# Minibinder design against a DUF2141 domain-containing protein

The target is a DUF2141 domain-containing protein, and the binder is a 64-residue helical minibinder. These are in silico predictions: structures and outcomes alike are computed from a model of the interface, and nothing here has been measured.

Target sequence: MGLGAGLALPARAASLQLNFPDLKPVGQIAWAIHSDAAAWARRGPPLRSGVARVGSPVVVDLPAGQYGVMAYHDRNSDLKLNTLPIGLPTEPYGFSNNSRGRFGPPSWEAARFTLPAEGLQQSIRLR

Starting binder sequence: QNRPPRTPARRISILRRKMDLLGAKRLTREIKRRAGGDSEVSRLADELIRRLDRMLEEVERESQ

The two are predicted to dock like this:
Amino acid sequence: MGLGAGLALPARAASLQLNFPDLKPVGQIAWAIHSDAAAWARRGPPLRSGVARVGSPVVVDLPAGQYGVMAYHDRNSDLKLNTLPIGLPTEPYGFSNNSRGRFGPPSWEAARFTLPAEGLQQSIRLR
Amino acid sequence: QNRPPRTPARRISILRRKMDLLGAKRLTREIKRRAGGDSEVSRLADELIRRLDRMLEEVERESQ
């Protein structure tokens, strides 16, 4: 009694909607979703990634579980380094739970959230 | 040119590295400020800042 190959796929996925409010309508939003604390800490490969138009939500179907999100506003593809004093503006970026690290990105524990089976919306402010 | 393609994942990885280096630079400046003019701390902090700036330049070249 063999099982079909389709039985390896999840029967249901939960809907995650990410909103990035209050941005100038230029460029794009680059985003990444992690499900792995080690990959989060070491800049490892994300589970999902993509771009979105400013003002458009990102909608992703994922199994219920734990996730972390990082995104930035790539306003005109200007990734040039800014050597100005601490606290001066760079390209806006943000993380799930609107978490931020004091001297770098937030920890997995600060950024992770539970995506329940019924879905979740989260607004992430990029600064 | 044989550079890796620009994908959202690669761009985010580059940005994450940049943020780590800028965070280290911020921390180094804070340590220097709190040391209150100690000349050895200031010299080591300035040297580390110059090294971090070189690493940031390398990250910027990678982002091209």
């Amino acid at each position: 009694m063999g099982l079909g190959a389709g039985l390896a796929l999840p029967a249901r996925a939960a809907s995650l909607q990410l909103n990035f409010p209050d941005l100038k309508p230029v460029g794009q939003i680059a985003w990444a979703i992690h499900s792995d604390a080690a990959a989060w800490a070491r800049r490892g490969p994300p589970l999902r990634s993509g771009v979105a138009r400013v003002g458009s939500p990102v909608v992703v179907d994922l199994p219920a579980g734990q996730y972390g999100v990082m995104a930035y506003h790539d306003r005109n593809s200007d990734l040039k380094l800014n050597t100005l004093p601490i606290g001066l503006p760079t390209e806006p970026y943000g993380f799930s739970n609107n978490s931020r690290g004091r001297f770098g990105p937030p920890s997995w524990e600060a950024a992770r959230f539970t995506l329940p089976a019924e879905g979740l919306q989260q607004s992430i402010r990029l600064r | 040119q044989n550079r890796p393609p620009r994908t959202p994942a690669r761009r985010i990885s580059i940005l994450r590295r940049k943020m780590d280096l800028l965070g280290a630079k911020r921390l180094t400046r804070e340590i220097k400020r709190r040391a209150g003019g100690d000349s050895e701390v200031s010299r080591l902090a300035d040297e580390l800042i110059r090294r971090l700036d070189r690493m940031l330049e390398e990250v910027e070249r990678e982002s091209q």

## The site

The target offers a patch of strand residues, including Trp31, Ala32, Met70, Tyr72, Tyr93 and Phe95. Loops frame it: Arg43 to Pro46 on one side, Leu79 to Leu81 on another, and the stretch around Phe103. Much of this surface is greasy or aromatic, but Arg43, Lys80 and Arg102 bring positive charge to its edges.

In the starting model, the binder's first helix does most of the work. Ile12 and Leu15 sit over the strand patch, Pro8 meets the target's Gly50 and Val51, and Leu27 reaches Phe103. Asp20 forms a salt bridge with the target's Arg43, while Arg16 and Arg26 hydrogen-bond to the target's backbone.

Each trial below changes the baseline, meaning the best design so far. The first baseline is the starting binder.

## 1. Isoleucine 12 to threonine

The predicted effect of isoleucine 12 to threonine on binding, judged against the baseline, is a reduction. The baseline stays as it is.

Residue 12 is on the binder's first helix, where Ile12 packs against the target's Trp31, Ala32, Met70 and Tyr72. The model gives no trustworthy placement for the mutant, so its new contacts cannot be read. Threonine is smaller and more polar than isoleucine, and probably offers this greasy patch less to hold in this version of the binder.

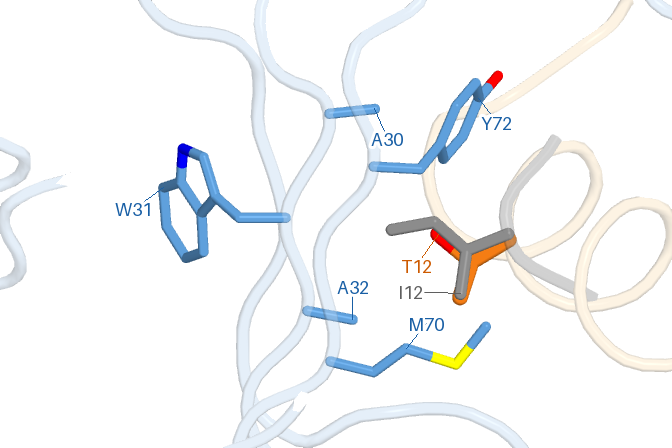
Isoleucine 12 to threonine, with the variant laid onto the earlier design's pose: old side chain in gray, new one in orange, and the target's Ala30, Trp31, Ala32, Met70 and Tyr72 in blue. The close-ups each come from a single predicted structure, whose polar contacts are dashed; the discussion ignores those that don't recur across predictions.

## 2. Leucine 27 to tryptophan

With leucine 27 to tryptophan, the predicted association of this binder with the target seems to deteriorate. The mutation is not carried forward.

Leu27 lies further along the first helix and packs on the target's Phe103. An aromatic partner for Phe103 sounds attractive on paper, but the mutant's pose is too uncertain to show what the new ring touches. One plausible reading is that tryptophan is simply too bulky for the space leucine fills.

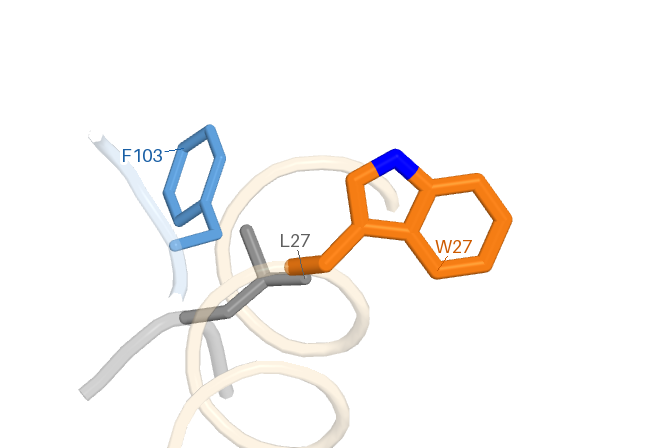
Leucine 27 to tryptophan, with the target's Phe103.

## 3. Serine 63 to asparagine

What serine 63 to asparagine does, basically, is boost predicted binding. Asn63 joins the baseline.

Residue 63 is near the end of the binder's second helix. Ser63 has no steady contact with the target. Asn63 hydrogen-bonds to the backbone of the target's Leu81 and packs on that residue too. The longer, polar amide side chain probably reaches a loop that serine cannot. Nearby, the binder's Ile14 also comes to rest on Leu81, while Arg11 gives up its hydrogen bond to the target's Tyr72.

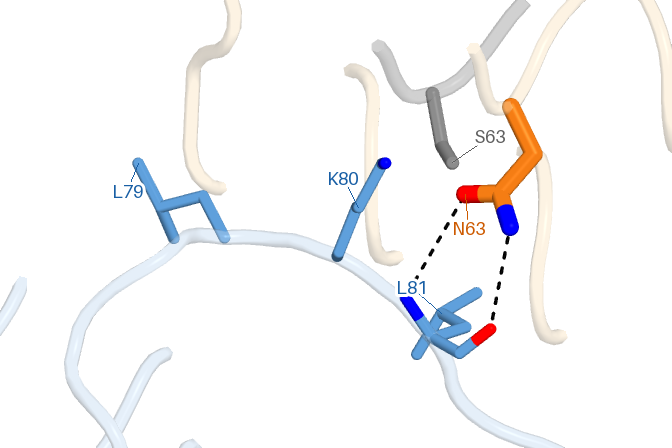
Serine 63 to asparagine, with the target's Leu79, Lys80 and Leu81.

## 4. Leucine 15 to methionine, leucine 27 to phenylalanine

Binder with leucine 15 to methionine and leucine 27 to phenylalanine: a weaker predicted hit than the baseline. Both leucines stay.

In the baseline, Leu15 sits in the middle of the interface, packed among the target's Met70, Tyr72, Leu81, Pro89 and Tyr93. Leu27 covers Phe103. Neither replacement has a reliable modelled position, so the contacts do not explain the loss. Both new side chains are still hydrophobic, which suggests that shape matters here as well as greasiness. The trial cannot say which mutation does the harm.

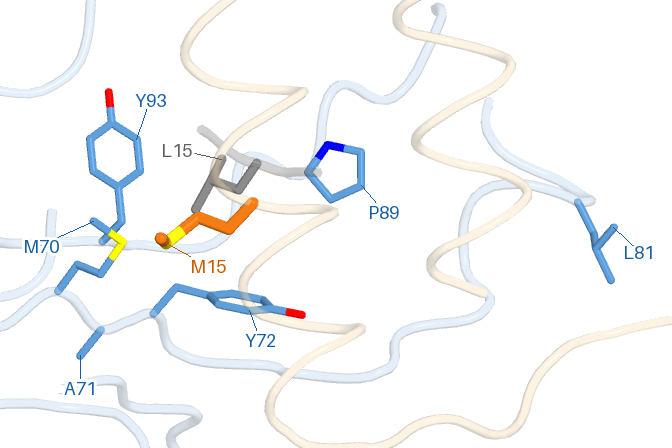
Leucine 15 to methionine, with the target's Met70, Ala71, Tyr72, Leu81, Pro89 and Tyr93.

## 5. Arginine 11 to glutamine

The predicted effect of arginine 11 to glutamine on binding, judged against the baseline, is an improvement. Gln11 is carried forward.

Arg11, on the first helix, packs on the target's Tyr72 and Leu79 and hydrogen-bonds to the backbone of Leu79. Gln11 does exactly the same, so the listed contacts do not account for the gain. A possible reason is charge: the target's Lys80 is next door, and glutamine keeps the hydrogen bond without bringing a second positive charge towards it.

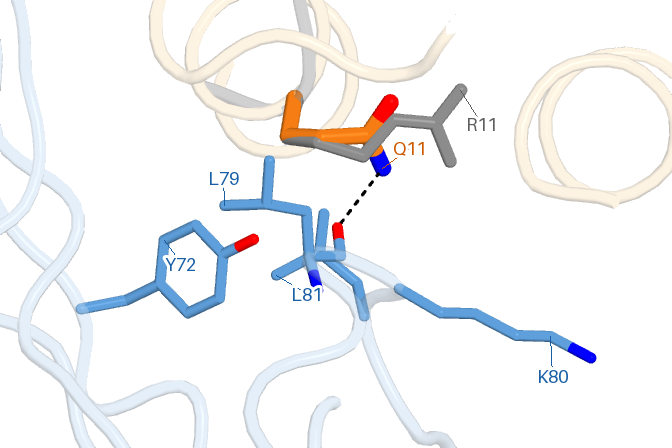
Arginine 11 to glutamine, with the target's Tyr72, Leu79, Lys80 and Leu81.

## 6. Glutamine 11 to lysine

With glutamine 11 to lysine, the predicted association of this binder with the target seems to deteriorate. The baseline keeps Gln11.

Lys11 preserves everything Gln11 has: the packing on the target's Tyr72 and Leu79, and the hydrogen bond to Leu79's backbone. It also adds a contact with the target's Lys80. That extra contact sets two positively charged side chains against each other, and their repulsion is a likely cost.

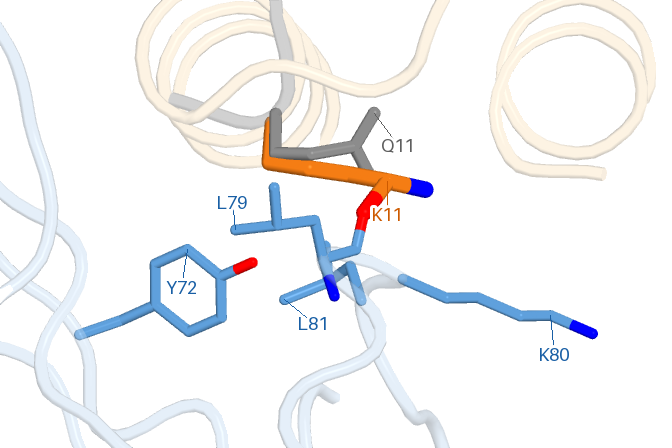
Glutamine 11 to lysine, with the target's Tyr72, Leu79, Lys80 and Leu81.

## 7. Arginine 17 to serine

What arginine 17 to serine does, basically, is leave predicted binding as it was. The baseline keeps Arg17.

Arg17 is on the first helix and packs on the target's Arg43, although the two carry the same charge. Ser17 is too short to cover as much, but it forms a hydrogen bond with Arg43. The likely balance is that serine loses packing and sheds some repulsion, leaving little net change.

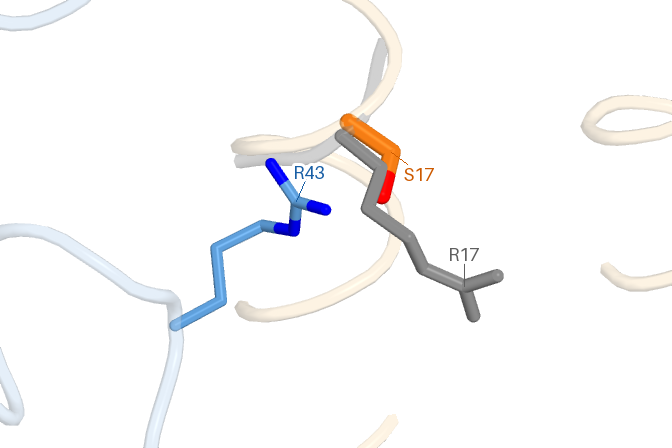
Arginine 17 to serine, with the target's Arg43.

## 8. Proline 8 to lysine

Binder with proline 8 to lysine: a much weaker predicted hit than the baseline. Pro8 stays.

Pro8 is at the start of the first helix, against the target's Gly50 and Val51. It is compact and uncharged, which suits a small, mostly nonpolar surface. The mutant has no dependable pose, so its contacts are unknown. Lysine's long, charged side chain is probably costly to bury against this spot.

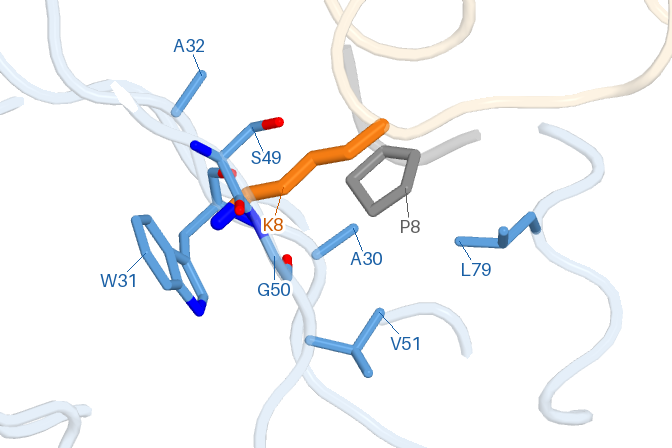
Proline 8 to lysine, with the variant laid onto the earlier design's pose and the target's Ala30, Trp31, Ala32, Ser49, Gly50, Val51 and Leu79 drawn.

## 9. Serine 13 to arginine, leucine 22 to aspartate

The predicted effect of serine 13 to arginine with leucine 22 to aspartate, judged against the baseline, is an improvement. Both mutations are carried forward.

Both positions are on the first helix. Ser13 makes only marginal contact with the target's Arg43, while the longer Arg13 packs on it. Leu22 touches the target's Gly87 and Leu88, and Asp22 keeps only Leu88. On the second helix, the binder's Glu60 gains a hydrogen bond to the target's Thr83. The added reach of Arg13 may help, but the pair is tested together and neither mutation can claim the gain.

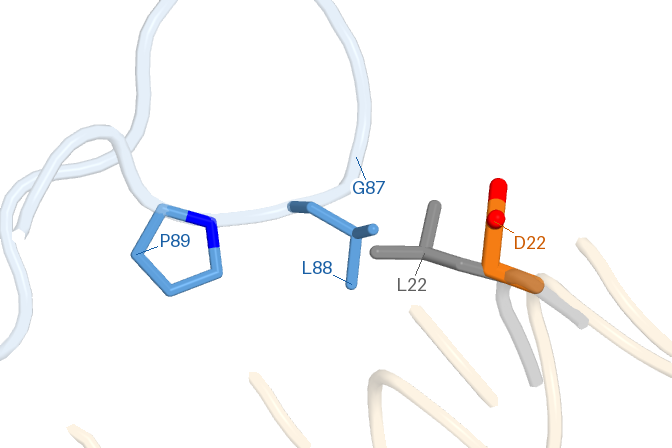
Leucine 22 to aspartate, with the target's Gly87, Leu88 and Pro89.

## 10. Isoleucine 12 to tryptophan, glutamate 60 to threonine

With isoleucine 12 to tryptophan and glutamate 60 to threonine, the predicted association of this binder with the target seems to deteriorate badly. The baseline is unchanged.

Trp12 still touches the target's Ala32 and Met70, but leaves Trp31 and Tyr72 for His34, Arg43, Gly44 and Pro46. Thr60 loses Glu60's hydrogen bond to the target's Thr83 and comes only marginally near Asn76. Other contacts go too: Pro8 with Leu79, Arg16 with Trp40, and Arg17 with Arg43. Tryptophan's bulk may be pushing the helix out of its fit, though the trial does not separate the two mutations.

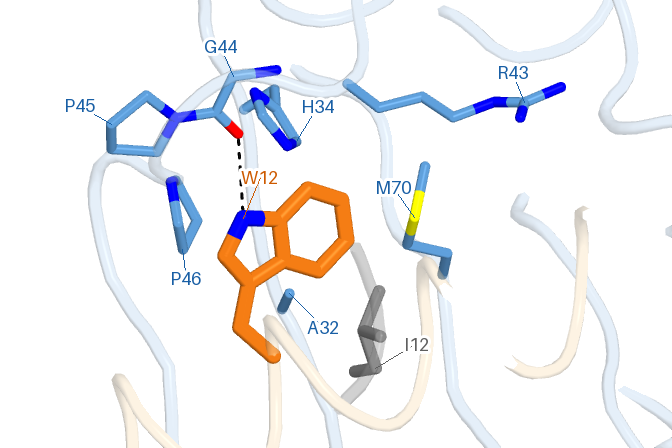
Isoleucine 12 to tryptophan, with the target's Ala32, His34, Arg43, Gly44, Pro45, Pro46 and Met70.

## 11. Asparagine 63 to aspartate

What asparagine 63 to aspartate does, basically, is leave predicted binding as it was. The baseline keeps Asn63.

Asp63 holds on to the hydrogen bond with the backbone of the target's Leu81 but no longer packs on that residue. The two side chains are nearly the same size and both are polar, so the shared hydrogen bond is a reasonable explanation for the similar result.

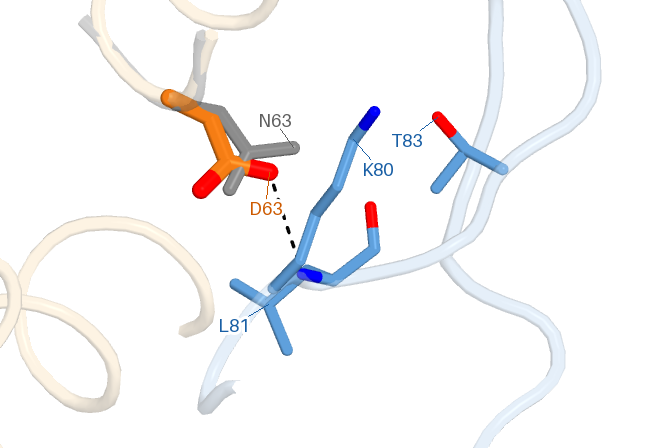
Asparagine 63 to aspartate, with the target's Lys80, Leu81 and Thr83.

## 12. Isoleucine 12 to phenylalanine, arginine 16 to glutamate

Binder with isoleucine 12 to phenylalanine and arginine 16 to glutamate: a far weaker predicted hit than the baseline. Neither mutation is kept.

Phe12 covers everything Ile12 does on the target and adds Ala30 and Ala71. Glu16 still packs on the target's Arg43, Met70 and Pro105, but loses both the hydrogen bond to Trp40's backbone and the packing on Trp40. The binder's Leu15 also leaves Met70, and Arg17 leaves Arg43. Glutamate's shorter reach may cost the Trp40 contacts, but the share of each mutation in the loss is unknown.

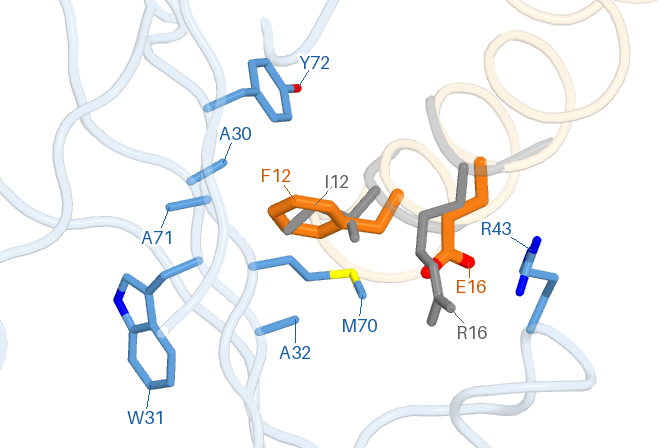
Isoleucine 12 to phenylalanine and arginine 16 to glutamate, with the target's Ala30, Trp31, Ala32, Arg43, Met70, Ala71 and Tyr72.

## 13. Proline 8 to leucine, arginine 16 to tryptophan

The predicted effect of proline 8 to leucine with arginine 16 to tryptophan, judged against the baseline, is a large reduction. Pro8 and Arg16 remain.

In the current baseline, Pro8 packs on the target's Gly50 and Leu79. Leu8 keeps Gly50, picks up Ser49 and loses Leu79. Trp16 retains Arg16's packing and adds the target's His34 and Phe95, but gives up the hydrogen bond to Trp40's backbone. The binder's Arg6 also lets go of Leu79 and Lys80, while Thr7 moves onto Leu79 and Glu30 onto Phe103. More aromatic contact does not rescue the design. Bulk that shifts the helix is one possible cause, and the two mutations remain entangled.

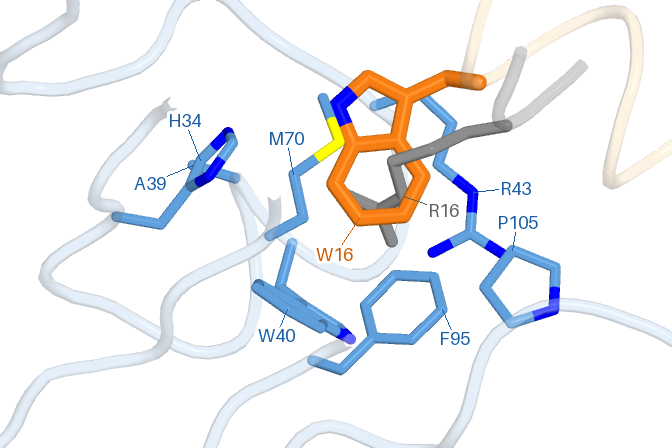
Arginine 16 to tryptophan, with the target's His34, Ala39, Trp40, Arg43, Met70, Phe95 and Pro105.

## 14. Arginine 16 to lysine, asparagine 63 to serine

With arginine 16 to lysine and asparagine 63 to serine, the predicted association of this binder with the target seems to hold. The baseline does not change.

Lys16 exchanges Arg16's contacts with the target's Trp40, Arg43 and Pro105 for hydrogen bonds to His34 and to Ala39's backbone, plus packing on His34 and Arg42. It keeps Met70. Ser63 has only a faint contact with the target's Leu81. Meanwhile the binder's Lys18 hydrogen-bonds to Leu81's backbone and Asp20 forms a salt bridge with Arg42, but Leu15 loses Met70 and Tyr72. These gains and losses may roughly cancel.

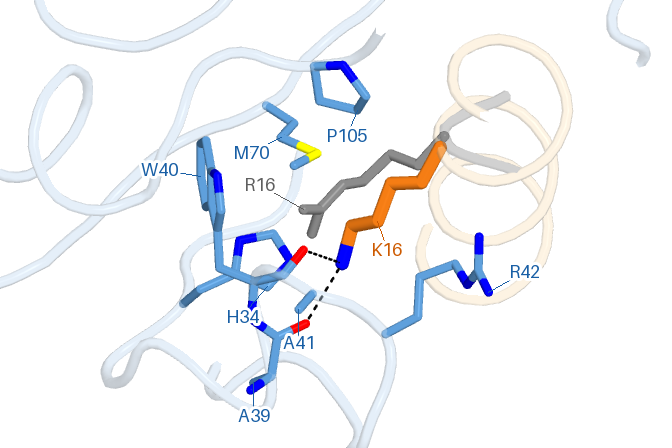
Arginine 16 to lysine, with the target's His34, Ala39, Trp40, Ala41, Arg42, Met70 and Pro105.

## 15. Isoleucine 12 to threonine, arginine 16 to methionine

What isoleucine 12 to threonine with arginine 16 to methionine does, basically, is boost predicted binding. Both mutations enter the baseline.

Met16 loses the hydrogen bond to Trp40's backbone but keeps all of Arg16's packing, on the target's Trp40, Arg43, Met70 and Pro105. An uncharged, flexible side chain plausibly suits that mostly greasy pocket. Thr12 still packs on the target's Ala32, Met70 and Tyr72, losing only Trp31. The binder's Arg13 now hydrogen-bonds to Arg43's backbone and packs on Gly44 and Pro45. Threonine 12 fails alone in trial 1, on an earlier baseline, so its value may depend on its surroundings. This pair does not reveal its separate effect.

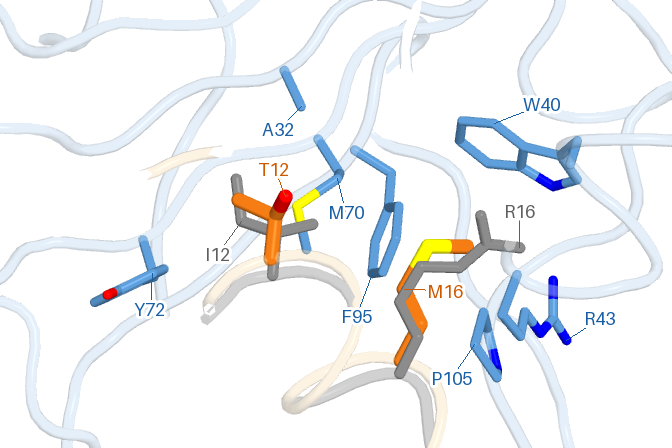
Arginine 16 to methionine and isoleucine 12 to threonine, with the target's Ala32, Trp40, Arg43, Met70, Tyr72, Phe95 and Pro105.

## 16. Serine 42 to aspartate

Binder with serine 42 to aspartate: a comparable predicted hit to the baseline. Ser42 stays.

Residue 42 is on the second helix, away from the target. Neither serine nor aspartate makes a steady contact with it, so a neutral result is unsurprising: the new charge has no close partner on the target.

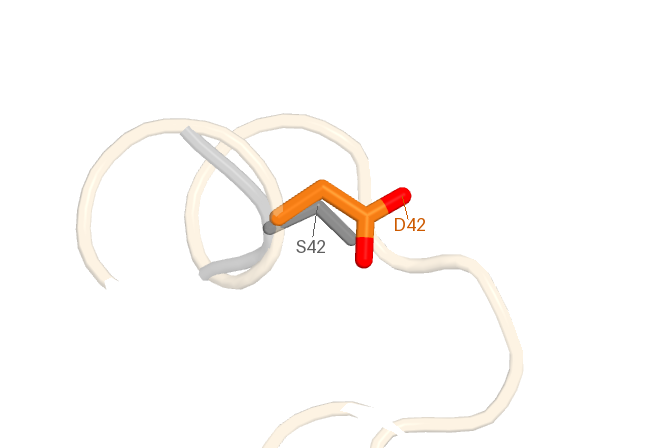
Serine 42 to aspartate, with no target residue close enough to be drawn.

## 17. Alanine 9 to isoleucine, arginine 13 to asparagine

The predicted effect of alanine 9 to isoleucine with arginine 13 to asparagine, judged against the baseline, is a reduction. The baseline keeps Ala9 and Arg13.

Ile9 packs on the target's Pro46, just as Ala9 does, so its extra size brings no new partner. Asn13 retains the hydrogen bond to the backbone of the target's Arg43 but loses the packing on Gly44, Pro45 and Pro46. Asparagine is shorter than arginine and probably covers less of this loop. Elsewhere, the binder's Pro8 leaves Leu79 and Lys18 loses a hydrogen bond to Thr83. The blame cannot be divided between the two mutations.

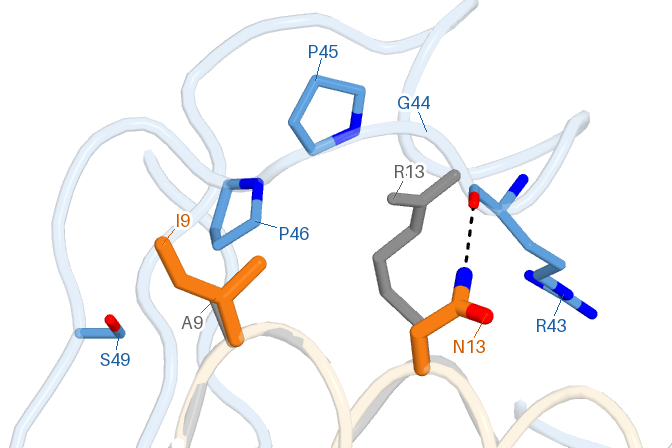
Arginine 13 to asparagine and alanine 9 to isoleucine, with the target's Arg43, Gly44, Pro45, Pro46 and Ser49.

## 18. Threonine 7 to isoleucine, methionine 16 to glycine

With threonine 7 to isoleucine and methionine 16 to glycine, the predicted association of this binder with the target seems to deteriorate sharply. Neither mutation is carried forward.

Residue 7, in the loop before the first helix, has only a slight contact with the target's Leu79 before and after. At position 16 the change is much larger: Met16's packing on Trp40 and Met70 disappears, and only traces remain at Arg43 and Pro105. Glycine has no side chain to fill the space, which is the likelier source of the loss, though the trial does not isolate it. The binder's Ile14 and Leu15 also lose Leu81 and Met70, respectively.

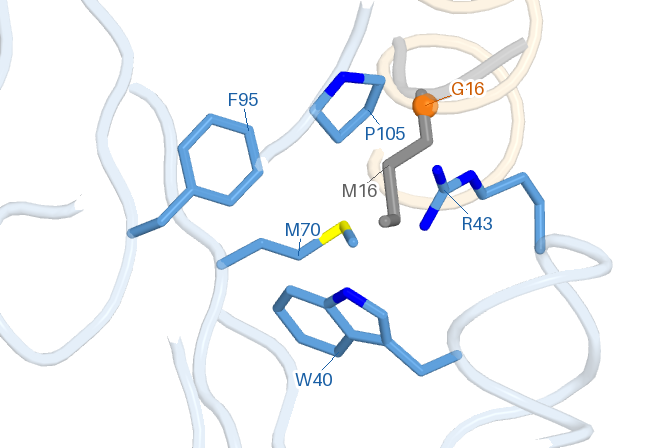
Methionine 16 to glycine, with the target's Trp40, Arg43, Met70, Phe95 and Pro105.

## The final design

The best design is the baseline set in trial 15. It differs from the starting binder by Gln11, Thr12, Arg13, Met16, Asp22 and Asn63, and is predicted to bind far better.

Final binder sequence: QNRPPRTPARQTRILMRKMDLDGAKRLTREIKRRAGGDSEVSRLADELIRRLDRMLEEVERENQ

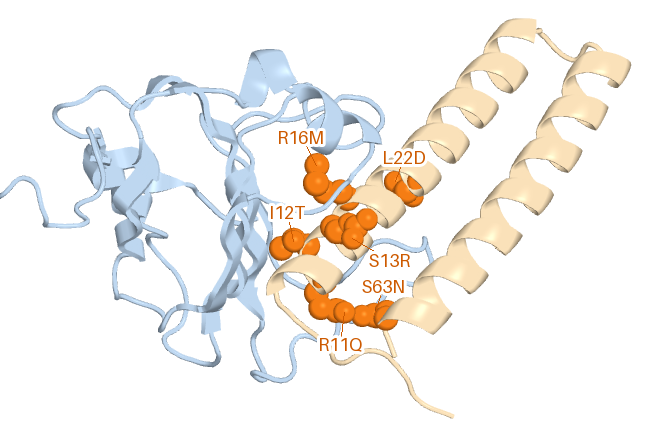
The whole final complex, with the target in pale blue, the binder in pale orange, and the side chains that differ from the start as orange spheres.

## What this target wants from a binder

The predictions favor a first helix that lies closely over the strand patch, with side chains that fit rather than merely add bulk. Leu15 and Leu27 are best left alone: tryptophan at 27 loses by itself, and the methionine 15 and phenylalanine 27 pair loses too. Position 12 accepts isoleucine, or threonine alongside Met16. Tryptophan and phenylalanine there appear only in heavily losing pairs.

Position 16 needs a side chain with reach. Methionine belongs to the best design and lysine appears in a neutral pair, whereas glutamate, tryptophan and glycine all appear in large losses. Position 8 favors compact, uncharged proline. Lysine there is a clear hazard, and leucine is suspect.

Around the target's Lys80, the predictions favor a neutral hydrogen-bonding side chain: glutamine at 11 does better than either arginine or lysine. At 63, asparagine improves on serine by reaching Leu81's backbone, and aspartate serves equally well. Arginine at 13 looks useful along the Arg43 to Pro46 loop, but it is only ever tested with a partner, as is aspartate at 22.

Position 17 tolerates arginine or serine, and position 42 is indifferent to the one change tried. The main things to avoid are added positive charge beside Lys80, charge against the Gly50 and Val51 surface, and an empty space facing Trp40 and Met70.